The target was a DUF7344 domain-containing protein from the salt-loving archaeon Halalkalicoccus, and the sequence used may represent a single domain. Its binding site was a largely helical surface, bordered by loops and rich in acidic residues.

Target sequence: MTNTIKDTELDNVLRVLTSHYRRWILHLLIEQKATTIDELVIELCTLGEGVDEDITEGGISTRLHHVDLPKLVDIGVINYDSEREKIVLIEYHEELQDLLATTKKWEDPVVQSQLP

The binder was an antibody Fv with the starting sequences: VH: QVQLQQSDAELVKPGASVKISCKASGYTFTPNTFHWAKQKPEQGLEWIGYILMRFGKSKYNEKFKGKATLTADKSSSTAYMQLNSLTSEDSAVYFCKREAEDHWGQGTTLTVSS VL: DIQMTQSPASLSVSVGETVTITCRASENINNKLAWYQQKQGKSPQLLVYAASRLADGVPSRFSGSGSGTQYSLKINSLQSEDFGSYYCQHKLSSPRTFGGGTRLEIK

Folding the sequences together gives this model.
């Protein structure tokens, strides 16, 4: 067994947090622990209506499949069962929770009021 | 074991309103998105809309705007659909379905009769 | 709105035969398609999601296929319990339109 220590774990977390979609996904998962991709599509589309005028459910679905879920899997915070399209929060870092709480204060006021 | 229990069949007069309930229990995921569908006798299924219980927000098929109003009570995990200004065209079986776990209620038969 | 054209509307077949039901979407739905079975007097039940993935507990004689605008449900070696109505539904966006249905009857 080889232990590899990440040199820049904070940088990887911060990189993930540069997208409001990934921050919103994490807020939702920290509360619920697990969800489905179809449920996330509906939730994200609803959260984004006041922020992104071009948002569509199809666009969110494409982004989740190709960008956001892979990035969250790559840093080890979620597991995605692609066969059943289920998403599970694997690890809940206290540092991640603190960063999410801090950045929540800067989210769009409408979005902020709807996030858990 | 997941259950979606809908309210009992209704027999109502034209012009009335009715409110159908759909209560979730036994779930793996906390109930959030509930869809509603209509099925007239000898006809297919029509999607009415959904309500996001967490946000209290609804989205409707344009055909049903003004006819259907979707609401929810988070504390009881219950979704509601109110149908207004009923006519014989509203006589149908109405189903609720959760987005997560893709489970359907048993259906509620609405009969609008003069 | 995305229209779903399902065919055939009805079909009479014998046990043991192979059946194919089709759905055509008016625009690309990106494999966001479900198939449901509905027995008389019952709620619909999921058979296939994401165009080709079988729901848990569905017999392997059912299969879904297709992409883009054209999708199919195939039932091999039809069993007596397979008779009923079948519906497709897209789940790409709102409204989540159903196909018109296919009534599968015993010959």

Residues are numbered sequentially along each chain, without an antibody numbering scheme. All complexes were modeled, and the binding outcomes drawn from them are predictions rather than measurements. Each mutant was built on, and compared with, the best design at that point, termed the incumbent.

## Heavy-chain Phe29 to Tyr

With heavy-chain Phe29 to Tyr, predicted binding remained about the same as in the starting design, which stayed the incumbent. In CDR-H1, phenylalanine had rested against target Ala34 and Lys86. The more polar tyrosine lay against target Gln32 instead, and heavy-chain Asn32 lost its packing with target Glu39. The exchange apparently balanced out.

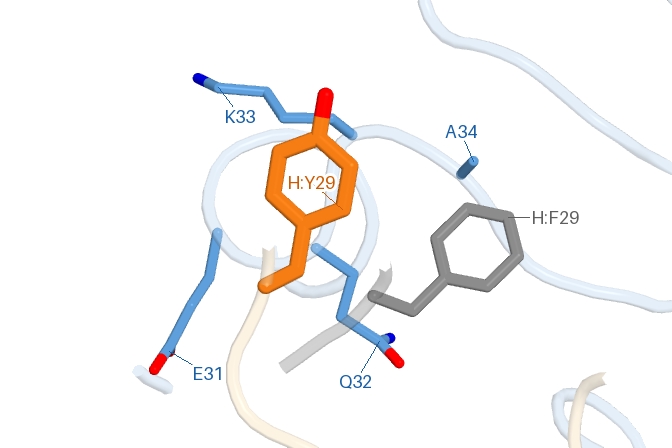
Heavy-chain Phe29 to Tyr near target Gln32 and Ala34, with the old binder overlaid on the new pose, the old side chain gray, the new one orange and target residues blue. Each close-up shows one of several predicted models, with close polar atoms joined by dashes; the text follows the consensus of the predictions, so the two can differ.

## Heavy-chain Glu99 to His, light-chain Leu92 to Asn

Applied to the incumbent, heavy-chain Glu99 to His and light-chain Leu92 to Asn strongly disfavored predicted binding and were discarded. In CDR-H3, histidine removed a negative charge close to target Asp38 and hydrogen-bonded to that residue's backbone, but gave up packing with target Glu39. In CDR-L3, asparagine only grazed target Gly58, where leucine had packed. The light chain also lost salt bridges to target Asp38 and Arg84 and a hydrogen bond to the Glu83 backbone. These losses may have outweighed any relief of repulsion, although neither substitution was isolated.

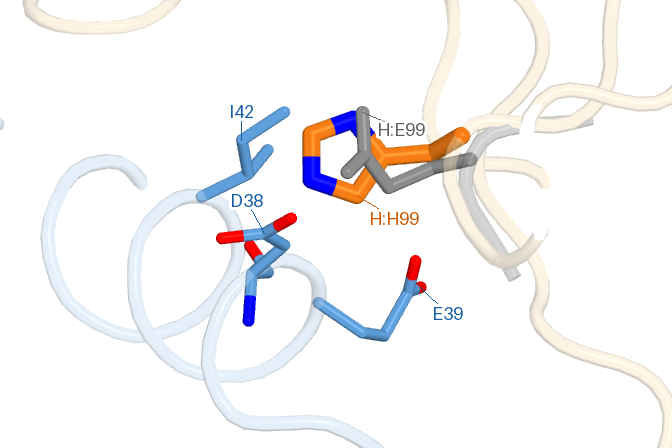
Heavy-chain Glu99 to His, with target Asp38, Glu39 and Ile42.

## Light-chain Lys91 to Tyr

Given light-chain Lys91 to Tyr, binding was expected to be essentially unaltered, and the incumbent stood. This CDR-L3 position traded a salt bridge with target Asp38 for packing against it. Heavy-chain Lys59 switched its salt bridge from target Glu49 to Glu57, and the light chain gained contacts with target His65 and Ser82, which may have offset the lost charge pair.

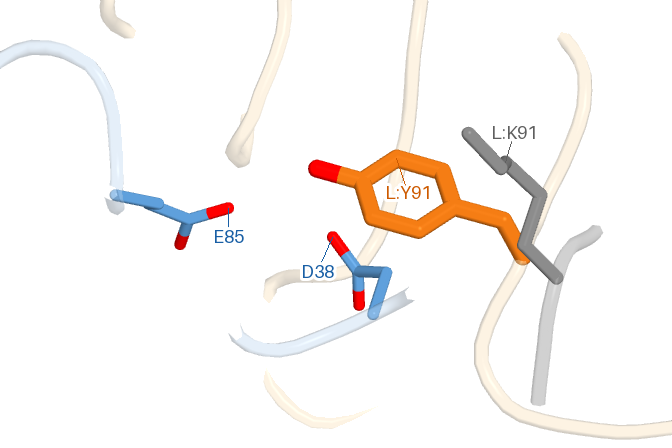
Light-chain Lys91 to Tyr, with target Asp38 and Glu85.

## Light-chain Arg96 to Lys

For light-chain Arg96 to Lys, computed binding stayed level with the incumbent, so arginine was retained. Lysine preserved the salt bridge from CDR-L3 to target Glu57 but no longer packed against target Ile42, suggesting that this packing contributed little.

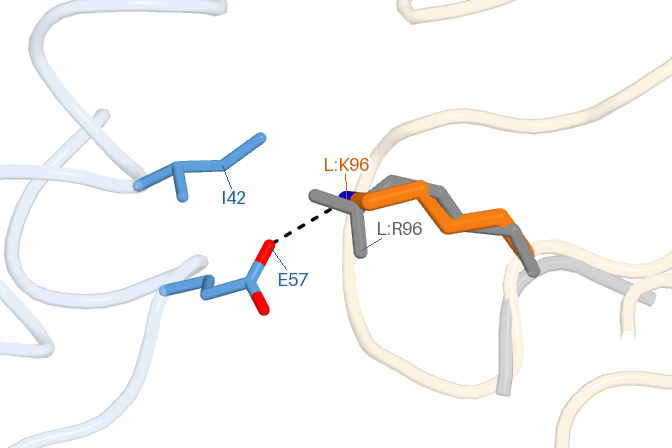
Light-chain Arg96 to Lys, with target Ile42 and Glu57.

## Heavy-chain Phe29 to Ser, light-chain Arg53 to Asn

Together, heavy-chain Phe29 to Ser and light-chain Arg53 to Asn favored predicted binding, and this mutant became the incumbent. Serine gave up the ring's contacts with target Ala34 and Lys86 and only brushed Gln32. In CDR-L2, asparagine kept the hydrogen bond to the backbone of target Glu83 without arginine's packing. Since contacts were mainly lost, they did not explain the gain, and neither substitution could be credited alone.

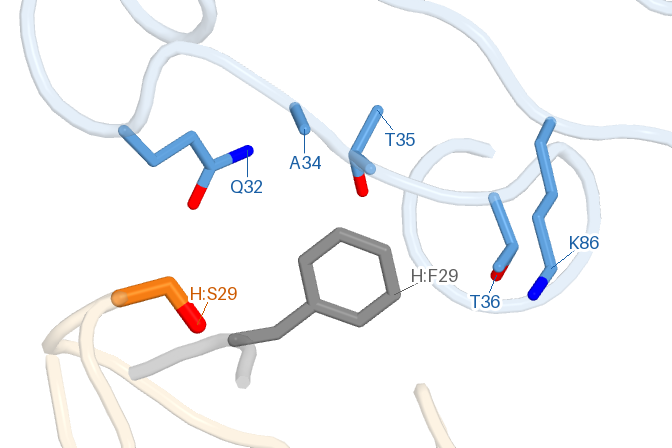
Heavy-chain Phe29 to Ser, with target Gln32, Ala34 and Lys86.

## Light-chain Asn53 to His and Ser94 to Trp

Given light-chain Asn53 to His and Ser94 to Trp, expected binding was greatly diminished, and neither was kept. Histidine still hydrogen-bonded to target Glu83 and also packed against it. In CDR-L3, tryptophan forfeited serine's hydrogen bond to target Glu57 and made only glancing contact. Despite new salt bridges elsewhere, the heavy chain lost packing at target Leu28, Ile42 and Glu43, possibly because the bulky indole shifted the fit.

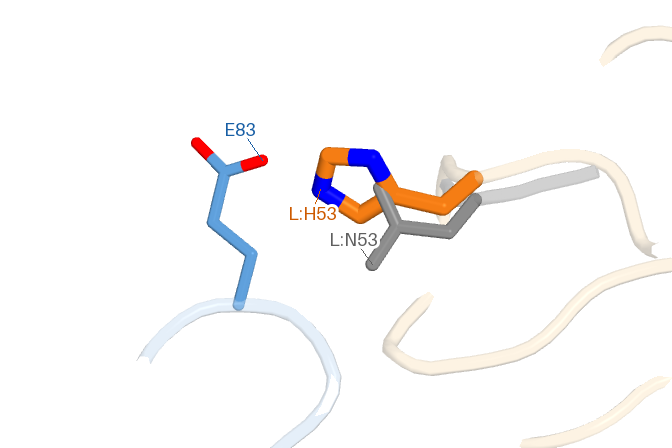
Light-chain Asn53 to His beside target Glu83, with the old binder overlaid on the new pose.

## Heavy-chain Leu52 to Asn

With heavy-chain Leu52 to Asn, predicted binding improved, and the substitution was carried forward. In CDR-H2, leucine had lain against target Ile42, Glu43 and Thr46. Asparagine stayed against Glu43 and hydrogen-bonded to both it and target Glu39. An amide can donate hydrogen bonds to carboxylates, which probably suited this acidic patch better than a hydrocarbon of similar size. Nearby, heavy-chain Asn32 gained a hydrogen bond to target Gln32 and heavy-chain Lys57 paired with target Glu49, although light-chain Arg96 lost its bridge to target Glu57.

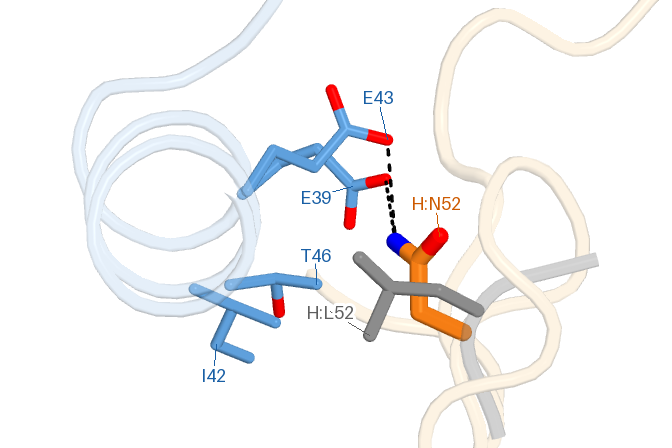
Heavy-chain Leu52 to Asn, with target Glu39, Ile42, Glu43 and Thr46.

## Light-chain Asn53 to His

Applied alone, light-chain Asn53 to His was roughly neutral for modeled binding and was not adopted. Packing against target Glu83 replaced the hydrogen bond to its backbone. This tolerance pointed to light-chain Ser94 to Trp as the likelier cause of the earlier large decline, though the incumbent had since changed.

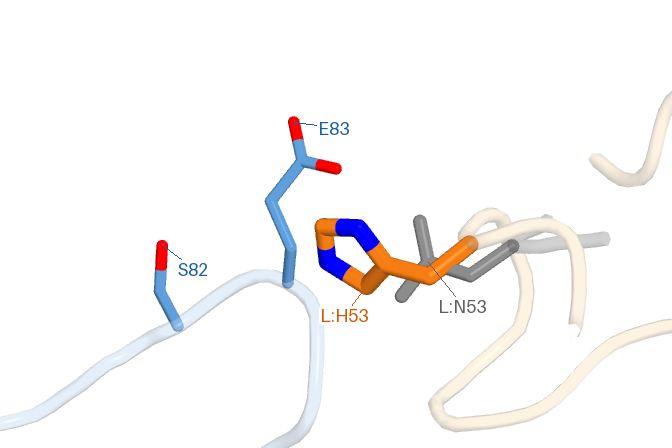
Light-chain Asn53 to His, with target Ser82 and Glu83.

## Light-chain Ser93 to Phe

Given light-chain Ser93 to Phe, binding was expected to weaken, so serine stayed. This CDR-L3 residue had scarcely reached target Glu57, whereas phenylalanine pressed against it. A nonpolar ring may have screened the carboxylate from water without supplying a polar partner.

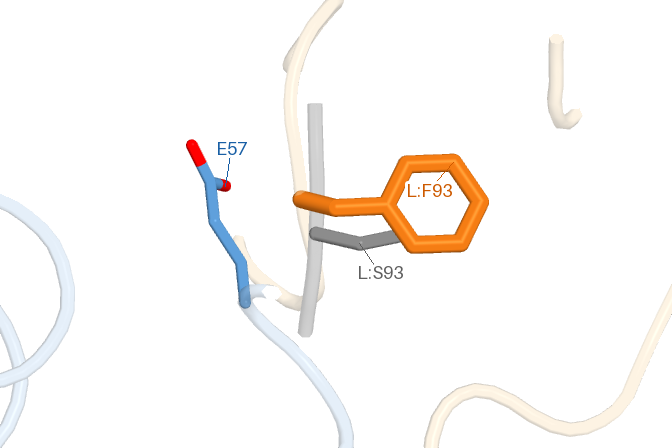
Light-chain Ser93 to Phe, with target Glu57.

## Heavy-chain Phe55 to Ile, light-chain Leu92 to Ile

For heavy-chain Phe55 to Ile with light-chain Leu92 to Ile, predicted binding was little changed, and the incumbent remained. In CDR-H2, isoleucine kept the ring's contacts with target Thr46 and Gln114 but not Glu43 or Leu47. The light-chain isoleucine only skimmed target Gly58. New contacts, including a hydrogen bond from heavy-chain Arg54 to the backbone of target Gln114, may have compensated for these and other losses.

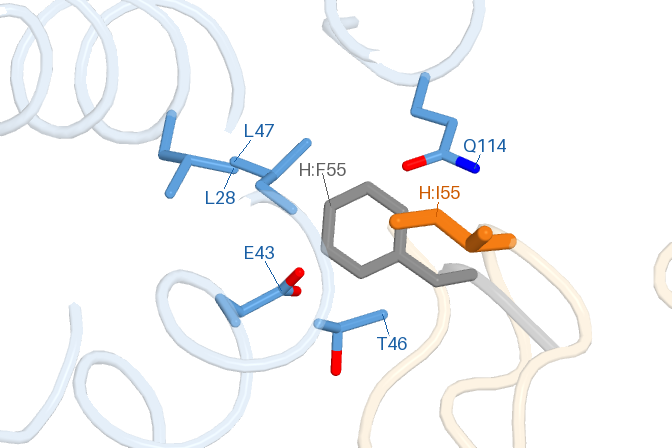
Heavy-chain Phe55 to Ile, with target Glu43, Thr46, Leu47 and Gln114.

## Heavy-chain Asn32 to Arg and Tyr50 to Trp

Introduced into the incumbent, heavy-chain Asn32 to Arg and Tyr50 to Trp disfavored computed binding and were dropped. In CDR-H1, arginine kept the hydrogen bond to target Gln32 and formed a salt bridge in place of the hydrogen bond to Glu43, but its backbone no longer bonded to Glu39. In CDR-H2, tryptophan rested on target Ile42 as tyrosine had. Added bulk may have been costly, but the contacts gave no clear explanation.

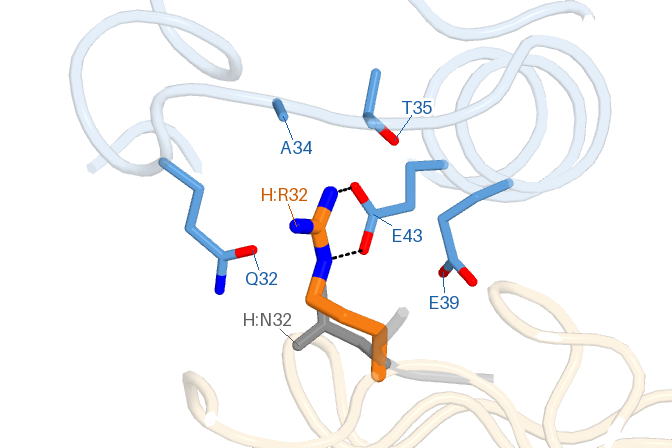
Heavy-chain Asn32 to Arg, with target Gln32, Glu39 and Glu43.

## Light-chain Lys32 to Gly

Given light-chain Lys32 to Gly, expected binding was diminished, and lysine was retained. From CDR-L1, it had formed salt bridges with target Asp38 and Glu85, whereas glycine made no lasting contact. Hydrogen bonds gained elsewhere apparently could not replace a positive charge between these carboxylates.

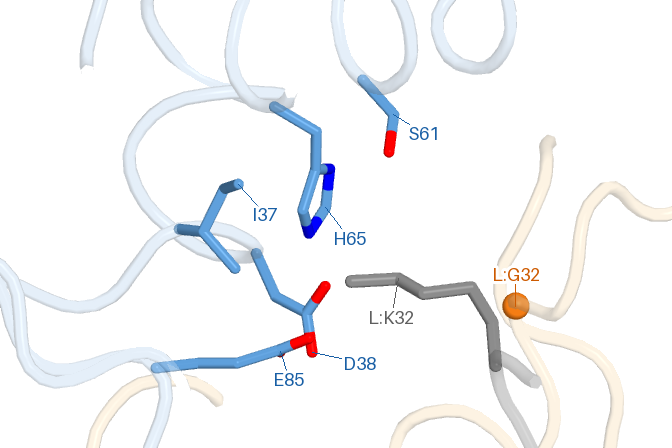
Light-chain Lys32 to Gly, with target Asp38, His65 and Glu85.

## Light-chain Lys91 to Leu

With light-chain Lys91 to Leu, modeled binding held about steady, leaving the incumbent in place. Leucine lost the salt bridge to target Asp38 and hardly met that residue, while heavy-chain Tyr50 gained a hydrogen bond to target Glu57. As with tyrosine here, the charge seemed dispensable, perhaps because light-chain Lys32 also paired with target Asp38.

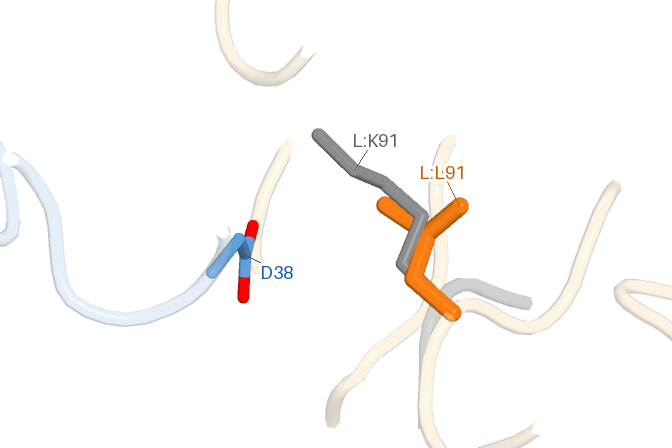
Light-chain Lys91 to Leu, with target Asp38.

## Heavy-chain Pro31 to Thr and Asn52 to Arg

In combination, heavy-chain Pro31 to Thr and Asn52 to Arg strongly disfavored predicted binding and were rejected. In CDR-H1, threonine hydrogen-bonded to target Gln32, where proline had only brushed Glu39. Arginine lost asparagine's hydrogen bonds to target Glu39 and Glu43 and packed much as leucine once had, forming no salt bridge despite its charge. Heavy-chain Asn32 also lost its bonds to target Gln32 and Glu43. Disruption of this network was a plausible cause, though the substitutions were not separated.

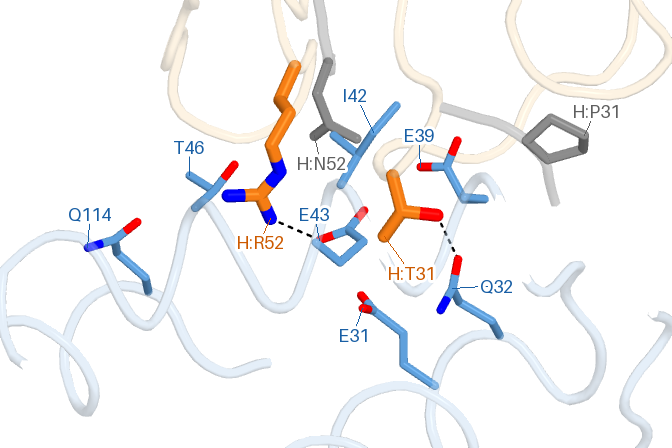
Heavy-chain Asn52 to Arg and Pro31 to Thr, with target Gln32, Glu39, Ile42, Glu43 and Thr46.

## Light-chain Leu92 to Trp

Given light-chain Leu92 to Trp, binding was expected to improve, and the mutant became the incumbent. Tryptophan kept the packing against target Gly58 and added a hydrogen bond between their backbones. Glycine leaves the helix backbone exposed, which may suit a broad, flat ring. Light-chain Lys32 gained a hydrogen bond to target His65 and light-chain Arg96 regained its bridge to target Glu57, while heavy-chain Lys57 and light-chain Lys91 lost their salt bridges.

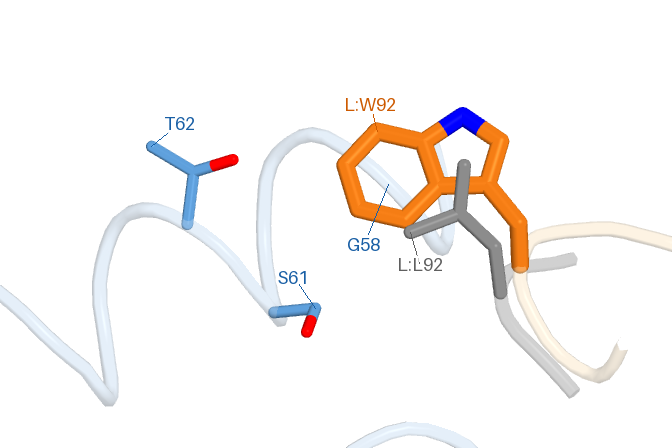
Light-chain Leu92 to Trp, with target Gly58, Ser61 and Thr62.

## Best design and target preferences

The best design overall had the sequences: VH: QVQLQQSDAELVKPGASVKISCKASGYTSTPNTFHWAKQKPEQGLEWIGYINMRFGKSKYNEKFKGKATLTADKSSSTAYMQLNSLTSEDSAVYFCKREAEDHWGQGTTLTVSS VL: DIQMTQSPASLSVSVGETVTITCRASENINNKLAWYQQKQGKSPQLLVYAASNLADGVPSRFSGSGSGTQYSLKINSLQSEDFGSYYCQHKWSSPRTFGGGTRLEIK

It carried heavy-chain Phe29 to Ser and Leu52 to Asn, and light-chain Arg53 to Asn and Leu92 to Trp. Its predicted binding was far better than that of the starting design, and its interface was modeled with confidence.

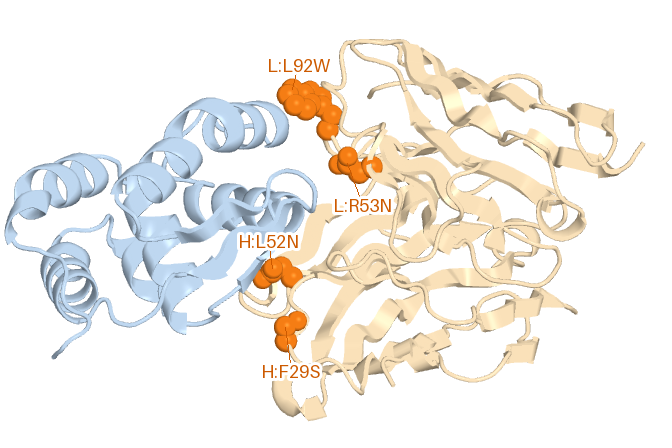
The whole final complex, with the target pale blue, the binder pale orange and side chains that differ from the start as orange spheres.

The predictions favored compact hydrogen-bond donors facing target Gln32, Glu39 and Glu43, supplied by heavy-chain Asn32 and Asn52. They also favored a positive charge at light-chain position 32, between target Asp38 and Glu85, and tryptophan at light-chain position 92, over target Gly58. Small polar residues were preferred at light-chain position 93 and probably 94, beside target Glu57. Heavy-chain Ser29 and light-chain Asn53 were supported only as a pair. Heavy-chain Thr33 and Arg54 also engaged the target's glutamates but were never varied.

Light-chain position 91 tolerated losing its charge, light-chain position 96 accepted lysine, and heavy-chain position 55 accepted isoleucine within a double mutant. The predictions argued against removing light-chain Lys32 or placing bulky aromatics at light-chain positions 93 and 94. Less certainly, because the evidence came from double mutants, they disfavored replacing heavy-chain Glu99 with histidine, or heavy-chain Asn32 or Asn52 with arginine, even against so acidic a surface.